Side-chain edits to a minibinder against a fungal inclusion body protein

The target is an inclusion body protein from Hypocreomycetidae, possibly a single domain of it. The site addressed by the 92-residue minibinder consists of several strands, their neighbouring loops and a small part of a helix.

Target sequence: MTIYPSPRPHQYVSALRVEASDSKSFPPGACSDASPNMGSSDCNDGQDGDYTYVVKSFTSDPFQAITGLSIVITGSCDYPELGDIAKGAGGDYRYVITSQNLNLPTRIGDVQLWRSQDDSVSLSDVAAFGWDGISSDINHRRSGAYLYLVWKNVPA

Starting binder sequence: NILKEVAKELEEKIKNPKKDIVSLKVKDGDNIYELEMRPPVKEGQTQFSVGLYADKGDDLGKKLIELKLEIKDKLENEAAKKIKDKELKAAQ

The two are predicted to dock like this:
């Protein structure tokens, strides 16, 4: 009999933050490229800026778990309390905003990157790899391949 | 008022989506704001994915972010209620 891994305790993402560095690093909890491209964890890859990483914090408390995230891209520093994914690259500021709706039966249990050369990545495309959601393109209005966040839902 | 028209159009597009992605461009003078939502595609999903692209982070851009989050919460609550009602019926 194949022993399945023990069910993991319910682990939820409690926050996303942006960490920036002048040198390559792999912060614990950083999102990595879950797409078949197996690309860089650096969200500024190819953009000539700081190395930036979207970093997860975790919790076992479903009341502290996020249930959604949004990408906001704007021409001014409107969210100074948030890290700029585009730090050092010039152009627009790029933020990830999280949200919590405790009425939902699920929480976000994992978040990763998804890179694509194709501007038409759908939910169905990432669902084929087991993902439940996909963000807007972090690279909107800048050069390079398309960059998304994907996430997986778990029961609350 | 521009916020009310945006809310109406976005909600109408979400109720009868033609694509995986629902998007709306809002033009105010020379500024263009782009709103994007992805309604759930799997049975039992209740989350909507949202995004906003803005030419500048001005008062309207911030209000559009707030509006889309409010609409997202509303739609997610409606979807969660449908699941709860289905579970209640199944428990009869």
């Amino acid at each position: 009999m194949t022993i399945y891994p023990s069910p993991r305790p319910h682990q939820y993402v409690s926050a996303l933050r942006v960490e920036a560095s002048d040198s390559k690093s792999f912060p614990p909890g950083a999102c990595s490229d879950a797409s078949p491209n197996m690309g860089s964890s650096d969200c500024n890859d190819g953009q000539d800026g700081d190395y930036t990483y979207v970093v997860k914090s975790f919790t076992s408390d479903p009341f502290q778990a996020i249930t959604g995230l949004s990408i906001v891209i704007t021409g001014s520093c409107d969210y100074p309390e948030l890290g700029d994914i585009a730090k050092g690259a010039g152009g627009d500021y790029r933020y990830v905003i999280t949200s919590q709706n405790l009425n939902l039966p699920t929480r976000i249990g994992d978040v990763q990157l998804w890179r694509s050369q194709d501007d038409s990545v759908s939910l169905s495309d990432v669902a084929a790899f087991g993902w439940d959601g996909i963000s807007s393109d972090i690279n909107h209005r800048r050069s390079g391949a398309y960059l998304y966040l994907v996430w997986k839902n778990v029961p609350a | 008022n521009i916020l009310k028209e945006v809310a109406k159009e976005l909600e109408e597009k979400i109720k009868n989506p033609k694509k995986d992605i629902v998007s709306l461009k809002v033009k105010d003078g020379d500024n263009i704001y782009e709103l994007e939502m992805r309604p759930p595609v799997k049975e039992g999903q209740t989350q909507f994915s949202v995004g906003l692209y803005a030419d500048k982070g001005d008062d309207l851009g911030k209000k559009l972010i707030e509006l889309k989050l409010e609409i997202k919460d509303k739609l997610e609550n409606e979807a969660a209620k449908k699941i709860k009602d289905k579970e209640l019926k199944a428990a009869q």

All structures and binding outcomes described here come from computation, and none has been measured. Each step edits the incumbent, the best design up to that point, and is judged against it.

Step 1. With Y53H, in the binder's third strand, predicted binding is weaker. Tyr53 lies against target Ile73, Ser136 and His140 and hydrogen-bonds to the backbone of Asp137. Histidine keeps Ile73 and His140 and forms hydrogen bonds to target Asp92 and Arg141, but gives up Ser136 and Asp137. The new polar contacts apparently do not make up for the reach of the larger ring. The starting design remains the incumbent.

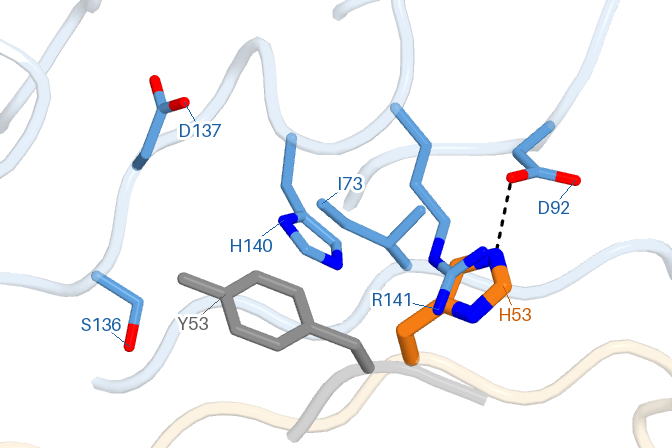
Y53H, with the old side chain in gray, the new one in orange and target residues, including Ile73, Asp92, His140 and Arg141, in blue. Throughout, dashed lines are the polar contacts of just the one model drawn; the description keeps to bonds found in a majority of the models.

Step 2. Y53E and A54K together make predicted binding far weaker. Both new side chains find salt bridges, Glu53 with target Arg141 and Lys54 with target Asp78. However, position 53 again loses target Ser136 and Asp137, and the backbone at 54 loses its hydrogen bond to Arg141. Charge pairing seems a poor substitute for the tyrosine, although the lysine may share the blame. Neither edit is kept.

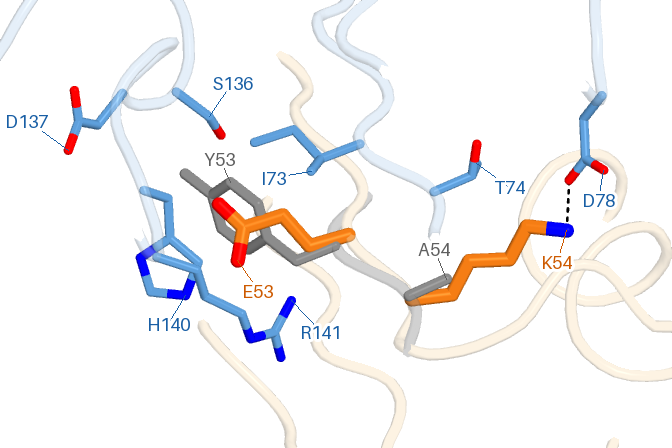
Y53E and A54K beside target Ile73, Thr74, Asp78, His140 and Arg141.

Step 3. The loop edit Q45G is expected to hurt and is dropped. Binder Gln45 only grazes target Asp132, and glycine makes no lasting contact. Elsewhere, binder Arg38 loses a hydrogen bond to the backbone of target Val121, while other contacts appear. These shifts do not clearly explain the result; added loop flexibility is one possibility.

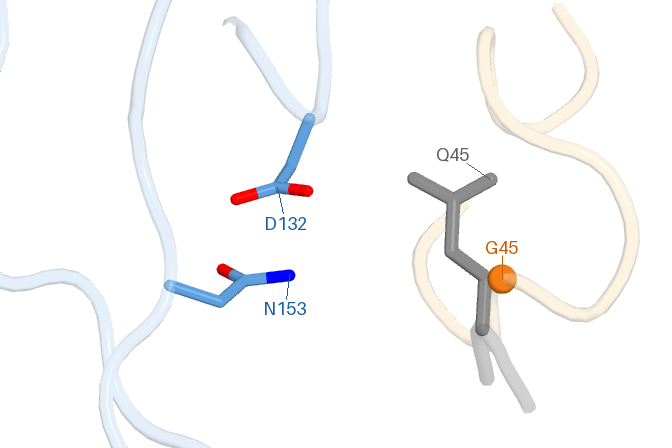
Q45G with target Asp132 and Asn153.

Step 4. L52E in the third strand and A80E in the second helix give much weaker predicted binding. The backbone of binder Leu52 hydrogen-bonds to those of target Ile71 and Ile73, pairing the strands as in a sheet. With glutamate these bonds disappear, while Glu80 gains a contact with target Pro105. A charge that is costly to bury plausibly disrupts the pairing, though the edits are not tested separately. The incumbent stands.

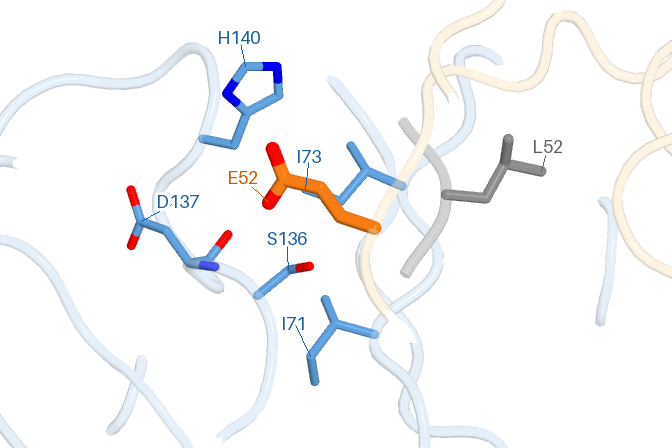
L52E near target Ile71, Ile73 and Ser136.

Step 5. Predicted binding is weaker with D20A, which is discarded. In a binder loop, Asp20 rests against target Ser122, whereas alanine only brushes Leu123. Binder Arg38 also loses its bond to the target Val121 backbone, although Val41 of the binder gains packing. Alanine may be too short to hold this edge of the site.

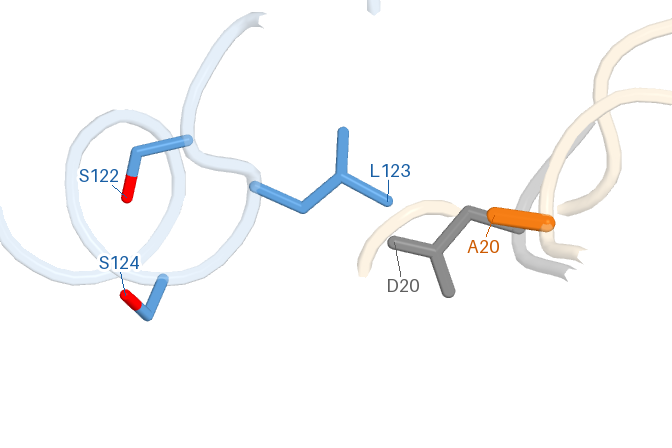
D20A beside target Ser122, Leu123 and Ser124.

Step 6. L52F and L69F are expected to help, and the pair becomes the incumbent. Phe52 preserves the backbone pairing with target Ile71 and Ile73 and adds packing against Val72 and Thr74. In the second helix, Leu69 scarcely reaches target Ser70, but Phe69 covers Ser70, Ile97 and Ser99. Broad, uncharged rings probably suit the face of these strands, even though binder Tyr53 loses its contacts with target Ser136 and Asp137. The gain cannot be assigned to either edit alone.

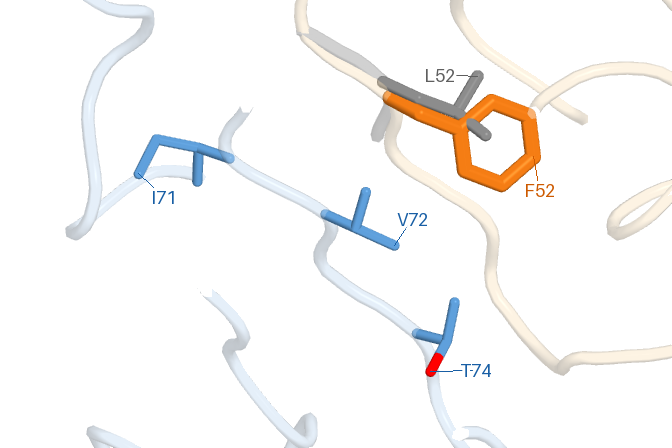
L52F with target Ile71, Val72 and Thr74.

Step 7. After I21K, I65L and K81E, predicted binding is stronger, and all three are carried forward. Binder positions 21 and 81 have no persistent target contact before or after. At 65, in the second helix, the incumbent's isoleucine meets target Tyr79, while leucine meets both Val72 and Tyr79. Its different branching may fit this hydrophobic patch better, but indirect effects of the two charged residues cannot be excluded.

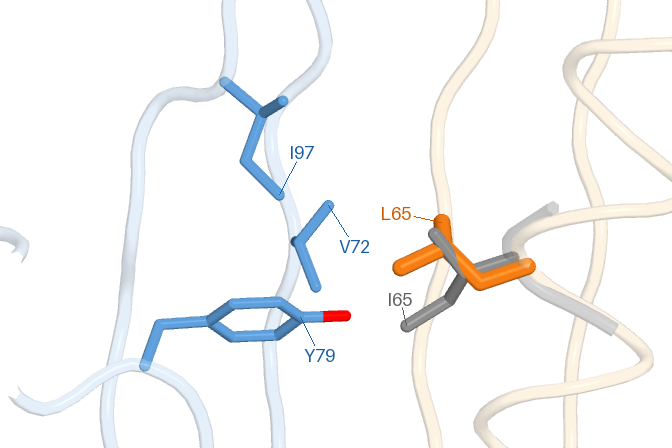
I65L with target Val72, Tyr79 and Ile97.

Step 8. Combining R38F with F52E leaves predicted binding far weaker. In the second strand, Phe38 keeps the arginine's contact with target Ile134 and adds Ser135 and Ser136. Glu52 loses the packing against target Val72 and the backbone bond to Ile71, retaining the bond to Ile73. As in step 4, glutamate at 52 accompanies damaged strand pairing, which makes it the likelier cause. Both edits are rejected.

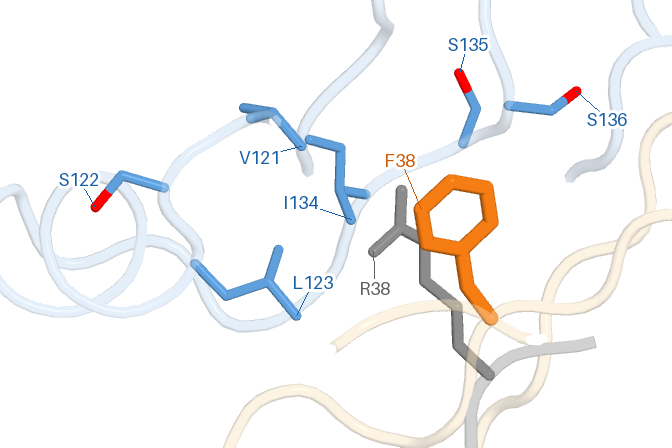
R38F among target Val121, Ile134, Ser135 and Ser136.

Step 9. D20N with I32M is expected to hurt, so the incumbent stays. Binder Asp20 touches target Ser122 and hydrogen-bonds to the backbone of Leu123; asparagine merely rests on Leu123. Met32 loses the isoleucine's faint contact with target Arg141. Taken with step 5, this suggests a preference for aspartate, whose carboxylate is well suited to backbone amides at the start of a helix.

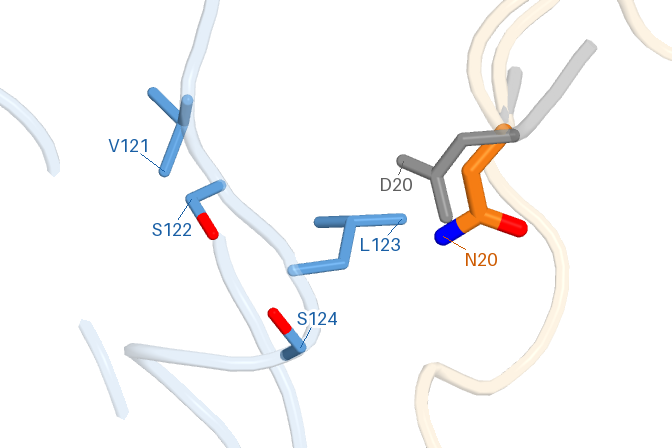
D20N near target Val121, Ser122, Leu123 and Ser124.

Step 10. A54G, K68R and F69H leave predicted binding essentially unchanged and are not adopted. Gly54 keeps the backbone bonds to target Ile73 and Gly75, which need no side chain, and Arg68 hydrogen-bonds to target Ser70 as lysine does. His69 loses most of the phenylalanine's packing, while a binder loop gains contacts with target Asp132. Either these changes offset one another or the packing at 69 matters little.

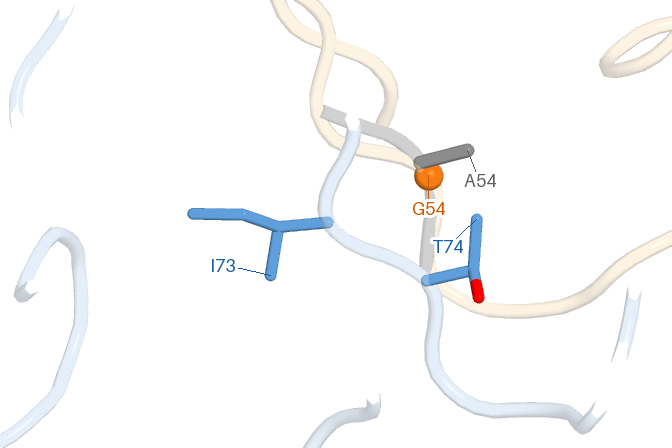
A54G beside target Ile73 and Thr74.

Step 11. K63Q, in the second helix, gives stronger predicted binding and enters the incumbent. Neither lysine nor glutamine makes a sustained contact with the target, so the contacts do not explain the gain.

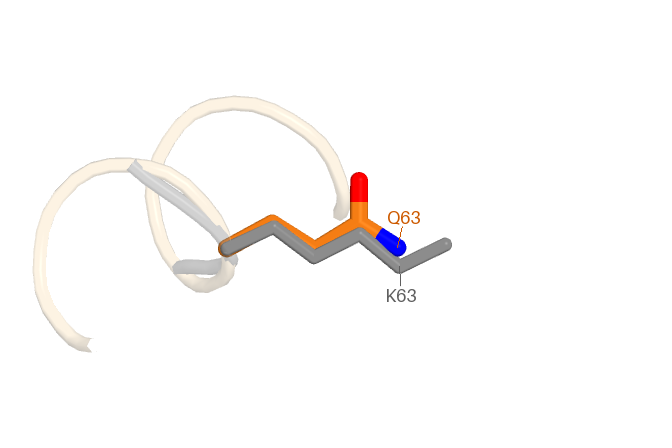
K63Q, with no target residue near enough to be drawn.

Step 12. G44D, K68A and A80L are together expected to help, and all are retained. Binder Ala80 hardly reaches target Asn103, whereas leucine packs against it. Ala68 gives up the lysine's hydrogen bond to target Ser70, and loop position 44 makes no regular contact in either form. Fuller packing between the second helix and the target loop is a reasonable explanation, though no edit is isolated. The bond from position 68 appears dispensable.

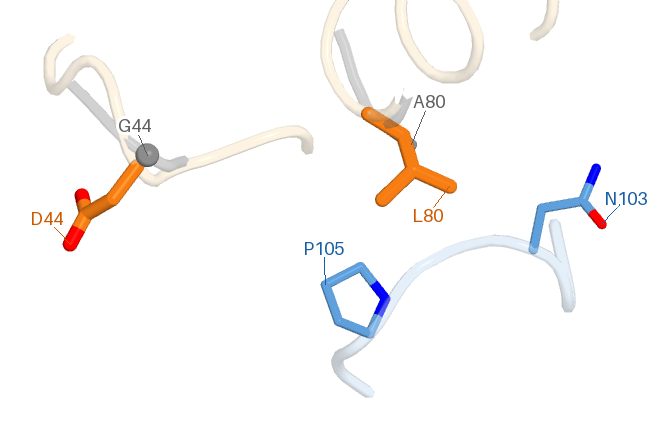
A80L and G44D, shown with target Asn103 and Pro105.

Step 13. With F69L and E76K, both in the second helix, predicted binding is much weaker. Leu69 loses the ring's packing against target Ser70 and Ile97. Lys76 still lies against target Leu104 but lacks the glutamate's hydrogen bond to Asn101, since lysine reverses the charge and cannot serve as an acceptor. Either loss could matter on this evidence, and the incumbent is unchanged.

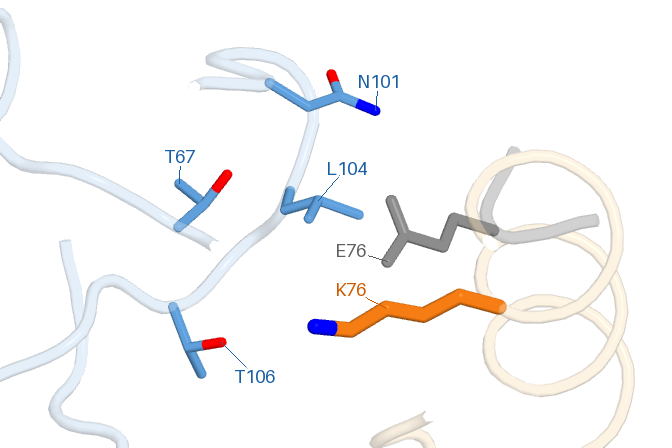
E76K with target Thr67, Asn101, Leu104 and Thr106.

Step 14. S23T and P39L make no appreciable difference to predicted binding. Position 23, in the binder's first strand, has no stable target contact with either side chain, and leucine at 39 only skims target Leu123, as proline does. Both positions seem peripheral, and neither edit is kept.

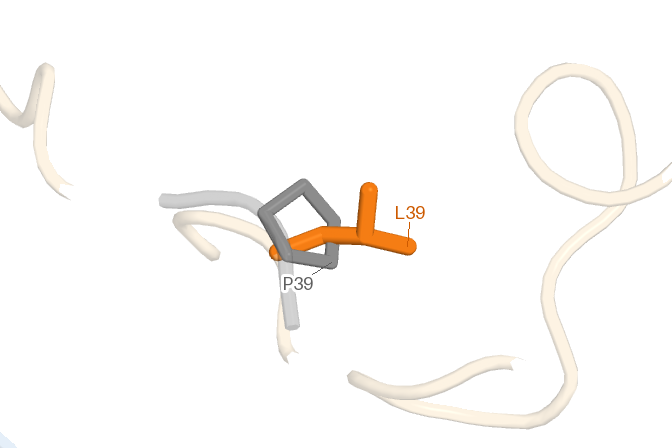
P39L, with no target residue within drawing distance.

Step 15. S23T paired with F69L leaves predicted binding about level, and the incumbent holds. Thr23 again makes no lasting contact, and Leu69 touches target Ser70 and Ile97 only lightly where phenylalanine packs against them. Because losing the ring is tolerated here, E76K is the probable cause of the large drop in step 13. The result also hints that Phe52 matters more than Phe69 in step 6.

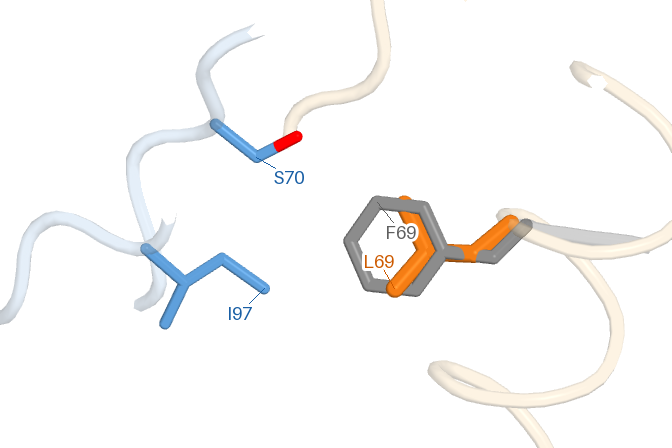
F69L beside target Ser70 and Ile97.

Step 16. Y53T, L65D and E76N are expected to hurt severely and are discarded. The variant cannot be placed reliably on the target, so its contacts are unknown. In the incumbent, Tyr53 lies against target Ile73, His140 and Arg141, Leu65 against target Val72, and Glu76 bonds to target Asn101. Shrinking the ring, charging a hydrophobic contact and shortening the acceptor probably remove several supports at once.

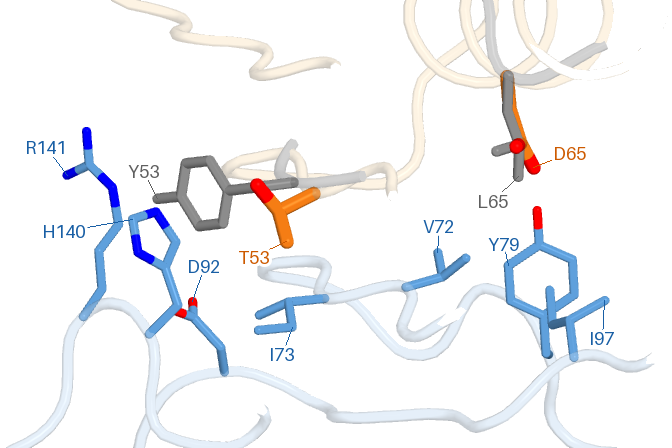
Y53T and L65D laid onto the incumbent's pose, with target Val72, Ile73, Tyr79, His140 and Arg141.

The best design overall is the incumbent from step 12, which carries I21K, G44D, L52F, K63Q, I65L, K68A, L69F, A80L and K81E. Its predicted binding is far stronger than that of the starting design, and its interface is modelled with confidence.

Final binder sequence: NILKEVAKELEEKIKNPKKDKVSLKVKDGDNIYELEMRPPVKEDQTQFSVGFYADKGDDLGKQLLELAFEIKDKLENEALEKIKDKELKAAQ

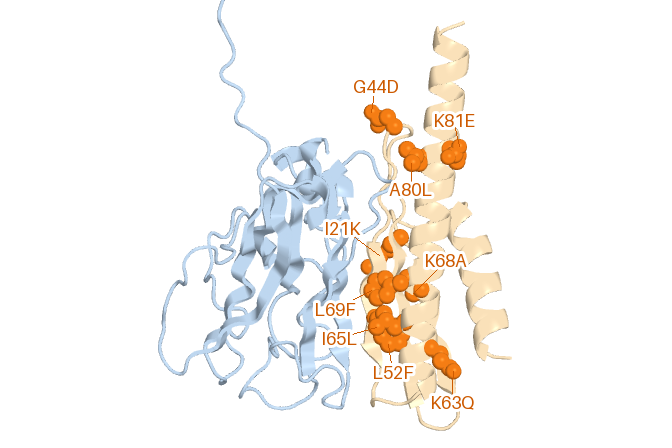
The whole final complex, with the target in pale blue, the binder in pale orange and side chains that differ from the start as orange spheres.

The predictions favor a binder whose third strand pairs, through the backbone at positions 52 and 54, with target Ile71, Ile73 and Gly75. They favor a hydrophobic residue at 52, with phenylalanine also covering target Val72, and tyrosine at 53 against target Ile73, His140 and Arg141. Along the second helix, the preferred set is leucine at 65 on target Val72, glutamate at 76 bonded to target Asn101 and leucine at 80 on target Asn103, although this evidence comes from combined edits. Aspartate suits binder position 20, beside target Leu123, while binder positions 23, 39, 68 and 69 appear more permissive.

The predictions disfavor glutamate at 52, smaller or charged replacements for Tyr53, loss of Asp20, glycine at 45 and lysine at 76, and possibly aspartate at 65. In these models, extra salt bridges or side contacts do not rescue a design that gives up its strand pairing or the tyrosine next to it.